# Designing a minibinder against an oyster rhamnose-binding lectin-like protein

The surface we are covering combines a greasy helix near the target's N-terminus, the loop after it, neighbouring strands, and an aromatic-rich C-terminal tail. It belongs to a rhamnose-binding lectin-like protein from Ostrea edulis, of which this sequence may be one domain.

Target: MKFSMMLDICLFATMIYLSAEQGPPRLAIEICENEQATIRCGGERILVESARYGQTRGNRCGTEAYGDCERNVTNIVKGLCNNKATCQIQPVQLFADPCPGTVKYAKVVYVCLFWLF

Starting binder: LRERASKISLPKRRRVKREVESDPDFRLFSPNDRNEILMLAGYYVFYGGEEGVEVFIRQISLYKSFSPEQRREKWAVFRFGERLR

Modelled complex:
Amino acid sequence: MKFSMMLDICLFATMIYLSAEQGPPRLAIEICENEQATIRCGGERILVESARYGQTRGNRCGTEAYGDCERNVTNIVKGLCNNKATCQIQPVQLFADPCPGTVKYAKVVYVCLFWLF
Amino acid sequence: LRERASKISLPKRRRVKREVESDPDFRLFSPNDRNEILMLAGYYVFYGGEEGVEVFIRQISLYKSFSPEQRREKWAVFRFGERLR
């Protein structure tokens, strides 16, 4: 079954026109698995672009893991955060563990948008 | 940015919402997906200013004129879709 892909694609094409040069900045936050953090957009609303959970290259939370230690958690974070002014994220409580025994982090890429409707 | 939003008349904002929600397949999306679609429509109109509504409606009309094969080709080149991966 094909949903109305036309509507989604038109909206994405329209977004490309505005976001390439004139849109709000893409923001990112990294959250160690044993931490919690809050995404805050002030008077605007959160739109999650992507979110991943794992350990792929090392960072302040730990060192690079062997093999695939990464999980796409975008839809989970969208469900939790989209259209809210603030959103608290606790990775261990929210995400399935892609690689037990490795210290992991979540990376969330988002924008803050004005709600028109 | 708030000033630009206040310049978009309520009838124009209602028209954009109506065009999105009247698609026969819109209710087949999950509540979260429907909300995201509306956020994206609002974002585009907001940053497009007074002409954003007309541009939005024109893009929808143009897309409706494409064959299914043309739609797949157009989608493959859209930058936003690549950033969602």
């Amino acid at each position: 079954m094909k949903f109305s892909m036309m509507l989604d694609i038109c909206l994405f094409a329209t977004m490309i026109y505005l976001s390439a040069e004139q849109g709000p900045p893409r923001l990112a936050i990294e959250i160690c698995e044993n931490e919690q953090a809050t995404i805050r957009c002030g008077g605007e609303r959160i739109l999650v672009e992507s979110a991943r959970y794992g350990q792929t290259r090392g960072n302040r939370c730990g060192t690079e893991a062997y093999g695939d230690c990464e999980r796409n958690v975008t839809n989970i974070v969208k469900g939790l955060c989209n259209n809210k002014a603030t959103c608290q994220i606790q990775p261990v409580q929210l995400f399935a563990d892609p690689c037990p025994g490795t210290v992991k982090y979540a990376k969330v890429v988002y924008v803050c948008l004005f709600w028109l409707f | 940015l708030r000033e630009r939003a206040s310049k978009i008349s309520l009838p124009k904002r209602r028209r954009v919402k109506r065009e999105v929600e009247s698609d026969p397949d819109f209710r087949l999306f999950s509540p979260n997906d429907r909300n995201e679609i509306l956020m994206l429509a609002g974002y585009y109109v907001f940053y497009g200013g007074e002409e954003g509504v007309e541009v939005f409606i024109r893009q929808i009309s143009l897309y409706k004129s494409f064959s299914p094969e043309q739609r797949r080709e157009k989608w493959a080149v859209f930058r936003f879709g690549e950033r969602l991966r």

The starting binder leans mostly on its third helix. Its Leu38, Met39 and Phe46 meet the target's tail at Phe114, Trp115 and Phe117, while its Glu36 forms a salt bridge with target Lys78. Each round tests one replacement on the running best. All structures and binding outcomes here are computed estimates, and none has been measured.

## Round 1: A41L

The A41L mutant should bind the target less avidly than the running best. Binder Ala41, in helix 3, only grazes target Phe117. With leucine, the model finds no reliable binding arrangement, so there are no new contacts to interpret. We keep alanine.

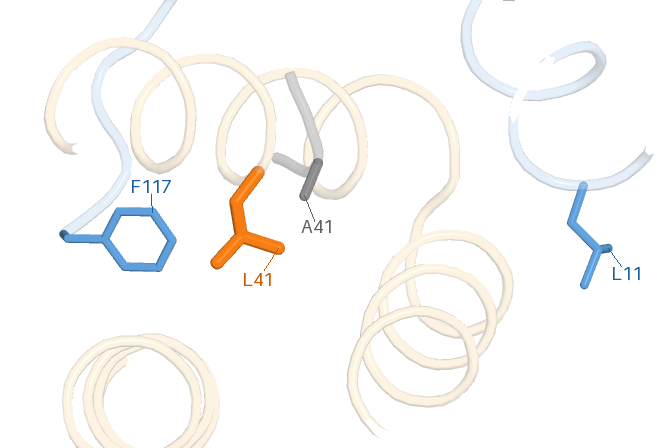
A41L near target Leu11 and Phe117, with the old side chain gray, the new one orange and target residues blue. Dashes in these pictures mark polar contacts in a single prediction; the text counts only contacts that most of the models share.

## Round 2: L84I

Following L84I, predicted binding is essentially unaltered. Binder Leu84, in helix 5, rests against target Glu49, whereas isoleucine finds no lasting partner as the binder shifts. That contact seems dispensable, and leucine stays.

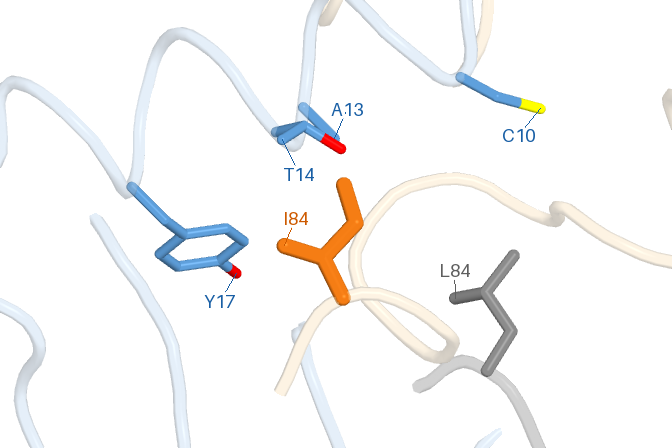
L84I, with the old binder overlaid on the new pose, near target Cys10, Ala13, Thr14 and Tyr17.

## Round 3: N35L

Per the model, N35L probably enhances recognition of the target. Binder Asn35, in helix 3, only brushes target Asn83 and Trp115. Leucine packs against both and adds Asn82, while a shift brings binder Leu40 onto target Cys10. A nonpolar side chain plausibly suits the tryptophan ring better than an amide, which is costly to strip of water. We carry N35L forward.

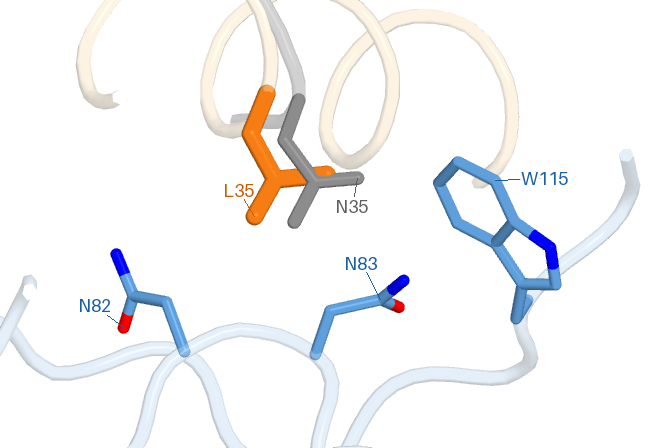
N35L beside target Asn82, Asn83 and Trp115.

## Round 4: F78M

The F78M mutant should bind much as the running best does. Binder position 78, in helix 5, trades target Leu11 for Phe12. As the binder moves, it gains and loses other contacts along the target's N-terminal region, apparently an even exchange. Phenylalanine stays.

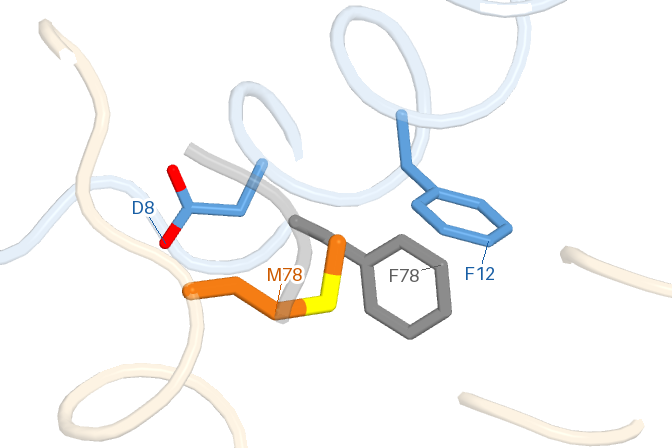
F78M, with the old binder overlaid on the new pose, near target Asp8 and Phe12.

## Round 5: Y47R

With Y47R, predicted binding is greatly enhanced. Binder Tyr47, in helix 3, lies against target Gly23 and Pro24. Arginine instead packs along target Glu21 and hydrogen-bonds to its backbone. A long, positive hydrogen-bond donor is a likely match for this acidic loop.

The binder also resettles, gaining a salt bridge from its Arg4 to target Glu21 and giving up contacts with target Ile9, Cys10 and Leu11. Y47R joins the running best.

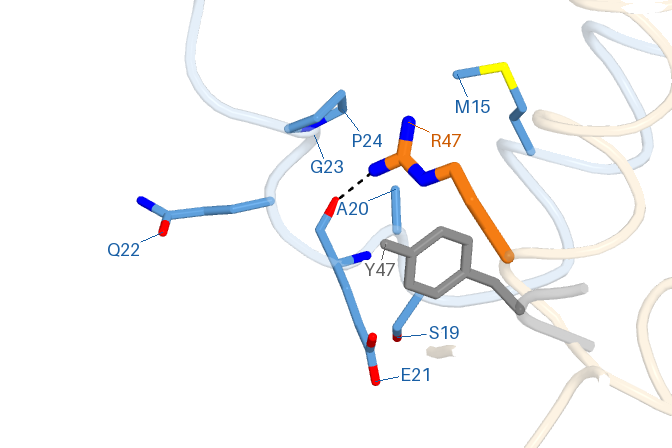
Y47R beside the target stretch from Ser19 to Pro24, including Glu21.

## Round 6: I60R

The model suggests that I60R improves recognition. Binder Ile60, in helix 4, packs against target Met6 and Cys10, while arginine merely skims Ile9, so local contacts do not explain the gain.

The accompanying shift may: binder Phe29 and Ile37 take up target Met6, and binder Arg2 hydrogen-bonds to the backbone of target Gly43, although the Arg4 salt bridge is among the losses. We keep I60R.

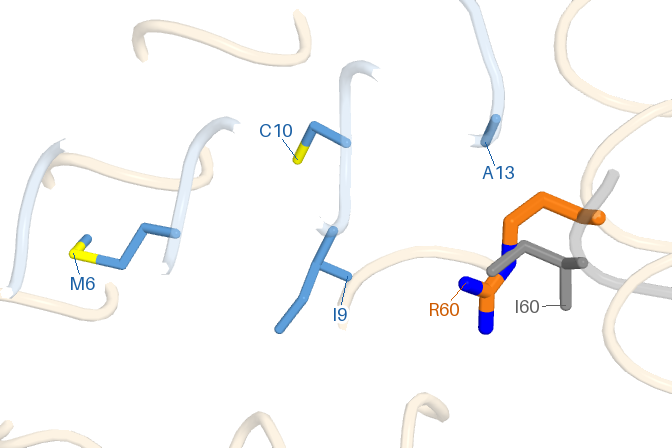
I60R near target Met6, Ile9, Cys10 and Ala13.

## Round 7: G52N

The G52N mutant should bind about as avidly as the running best. Binder Gly52, in helix 4, grazes target Tyr17, and asparagine leans on Leu18. A polar amide probably gains little from a leucine neighbour. Glycine stays.

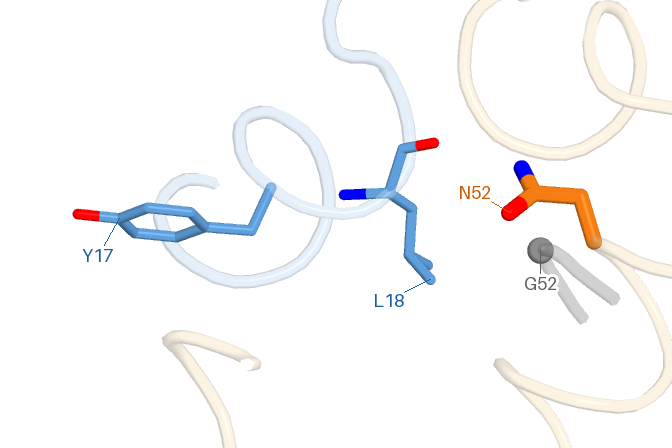
G52N beside target Tyr17 and Leu18.

## Round 8: K74F

Following K74F, predicted binding is reduced. Neither side chain at this helix 5 position holds a steady target contact, so the effect seems indirect. The binder shifts, its Arg2 and Phe29 lose their partners, and its Arg79 approaches target Lys78, where like charges may repel. We retain lysine.

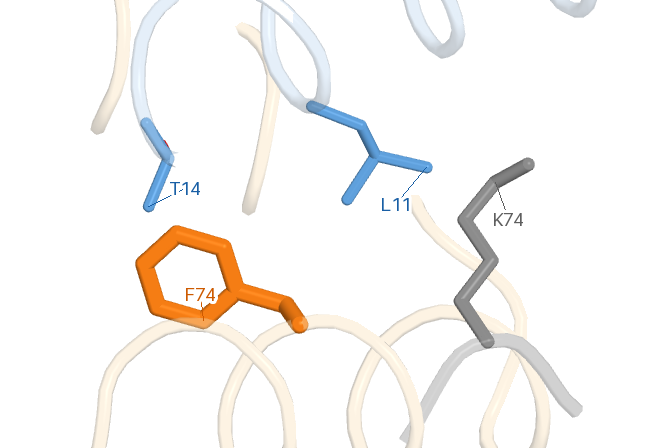
K74F, with the old binder overlaid on the new pose, near target Leu11 and Thr14.

## Round 9: E73Q

Per the model, E73Q probably leaves recognition intact. Neither residue at this helix 5 position engages the target, which may be why removing the charge matters little. A shift brings binder Asp25 against target Ile9 without evident benefit. Glutamate stays.

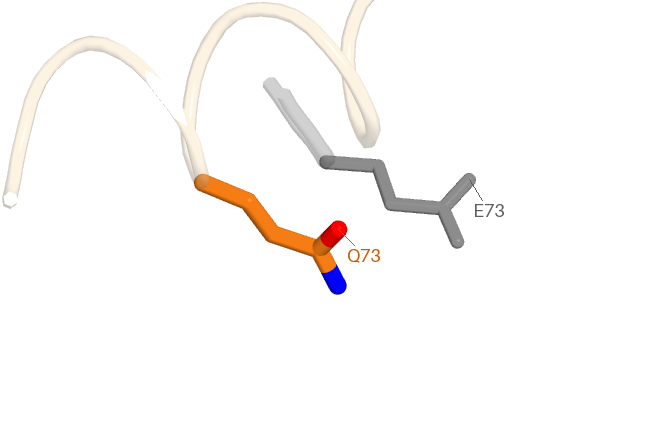
E73Q, with no target residue close enough to draw.

## Round 10: F78M

On the present background, the F78M mutant should bind much like the running best. Binder Phe78 now has no steady partner, and methionine reaches target Phe12. That gain may be offset by a shift that separates binder Phe29 from target Met6 and breaks a salt bridge between binder Arg47 and target Glu21. We keep phenylalanine.

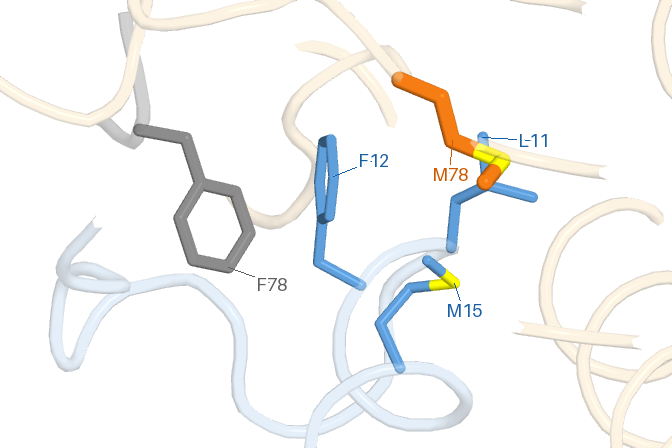
F78M, with the old binder overlaid on the new pose, near target Leu11, Phe12 and Met15.

## Round 11: L38A

After L38A, computed binding is weaker. Binder Leu38, in helix 3, spans target Trp115 and Phe117, but alanine reaches only Trp115. The binder moves and, despite new contacts elsewhere, its Leu35 also loses Trp115. The aromatic pair seems to need nonpolar bulk, so leucine stays.

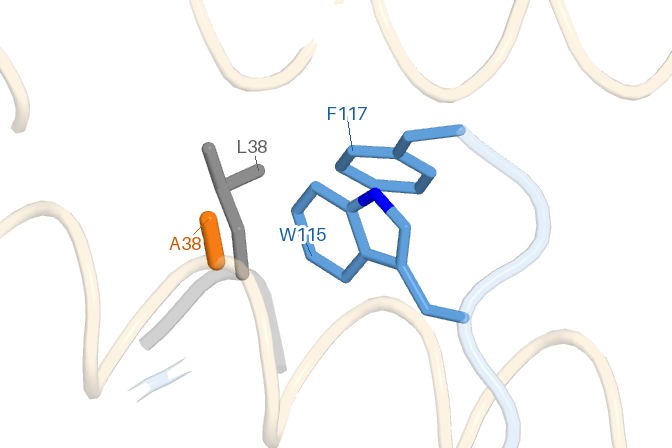
L38A beside target Trp115 and Phe117.

## Round 12: R47Y

The model indicates that R47Y severely impairs recognition. Binder Arg47 now hydrogen-bonds to the backbones of target Glu21 and Gln22, forms a salt bridge with Glu21 and packs against Phe114. Tyrosine surrenders all this for a contact with target Tyr17, and binder Arg2, Phe29 and Tyr43 lose contacts as the pose changes. A neutral ring appears a poor match for the loop. Arginine stays.

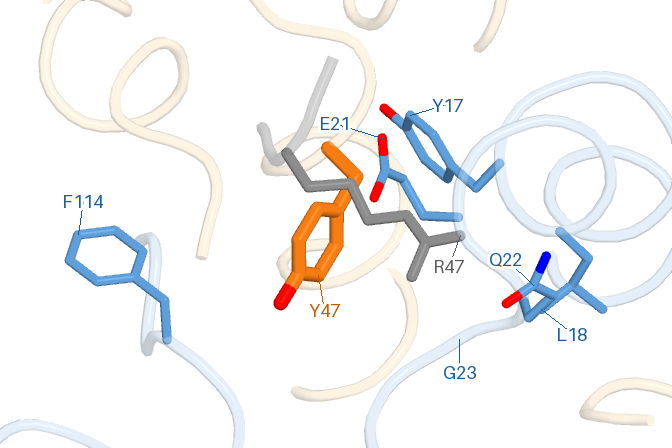
R47Y near target Tyr17, Glu21, Gln22 and Phe114.

## Round 13: A41E

The A41E mutant should bind about as well as the running best. Binder Ala41 now grazes target Cys10, and glutamate, after a shift, rests on Leu11. That nonpolar neighbour offers the charge no partner, which may explain the lack of gain. We retain alanine.

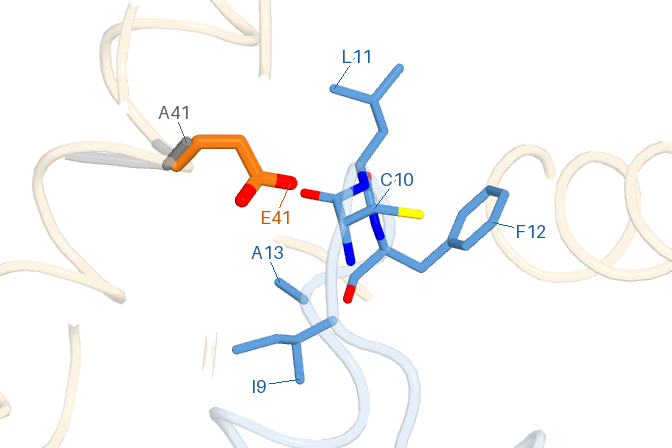
A41E beside the target stretch from Ile9 to Ala13.

## Round 14: L1A

Following L1A, predicted binding is practically unchanged. The binder's N-terminal leucine only brushes target Phe114, and alanine brushes both Phe114 and Glu21. As the binder shifts, its Arg4 takes over the Glu21 salt bridge from Arg47, perhaps compensating for that loss. Leucine stays.

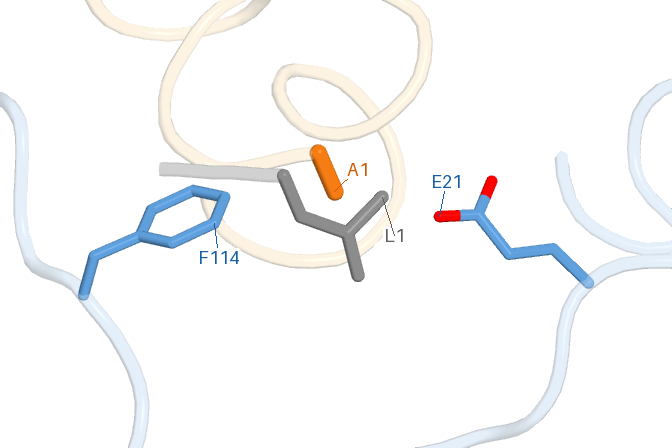
L1A near target Glu21 and Phe114.

## Round 15: R47N

Per the model, R47N probably impairs recognition greatly. Asparagine hardly reaches target Glu21, losing arginine's hydrogen bonds and salt bridge. The binder shifts, and its Arg2, Tyr43 and Phe46 shed contacts too. Both tyrosine and asparagine can donate hydrogen bonds, so arginine's advantage likely lies in combining reach, charge and several donors. We keep it.

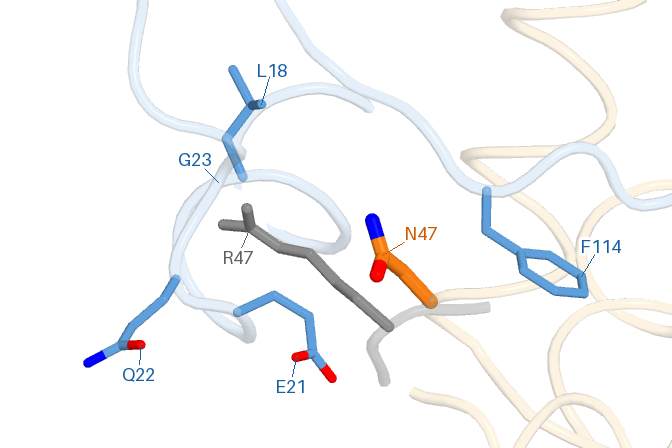
R47N near target Glu21, Gln22, Gly23 and Phe114.

## Round 16: A41V

The A41V mutant should bind much as the running best does. Alanine's light touch on target Cys10 gives way to no lasting contact, and a shift takes binder Phe29 off target Met6. Alanine stays. The contacts do not explain why valine and glutamate are tolerated here when leucine, on the starting background, is not.

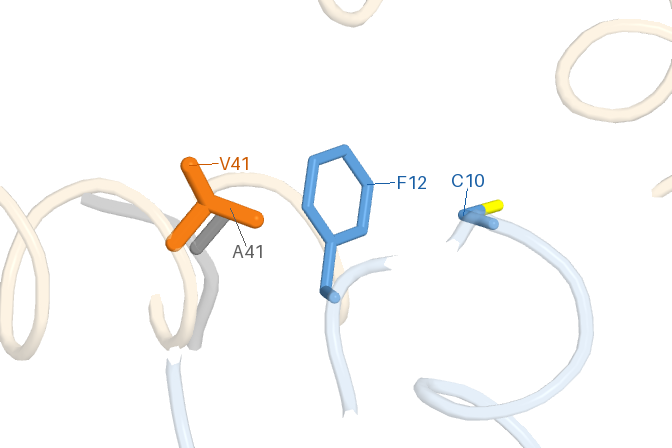
A41V near target Cys10 and Phe12.

## The final design

The best design carries N35L, Y47R and I60R. It is predicted to bind far better than the start, with a confidently modelled interface.

Final binder: LRERASKISLPKRRRVKREVESDPDFRLFSPNDRLEILMLAGYYVFRGGEEGVEVFIRQRSLYKSFSPEQRREKWAVFRFGERLR

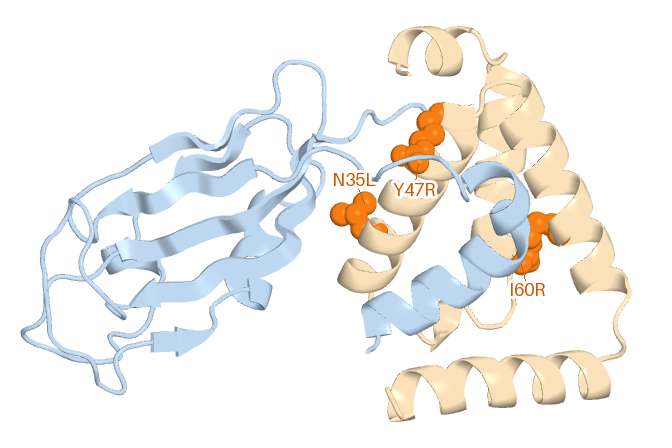
The final complex, with the target pale blue, the binder pale orange and side chains that differ from the start as orange spheres.

## What this target wants from a binder

The predictions favor a binder whose third helix joins two kinds of surface. At the target's Glu21–Gln22 loop, they strongly favor arginine at binder position 47, offering backbone hydrogen bonds and a positive charge. At the target's Trp115 and Phe117, they favor substantial nonpolar side chains, with leucine at binder positions 35 and 38.

Binder Met39, Tyr43 and Phe46 extend that packing, and Glu36 pairs with target Lys78, although no replacement tests these four. Arginine is favored over isoleucine at binder position 60, possibly for the pose it encourages, with binder Phe29 and Ile37 on target Met6.

The predictions argue against tyrosine or asparagine at binder position 47, alanine at 38, phenylalanine at 74 and, on the starting background at least, leucine at 41. The replacements tried at binder positions 1, 52, 73, 78 and 84 make little predicted difference, so an extra peripheral contact is not enough reason to adopt a change.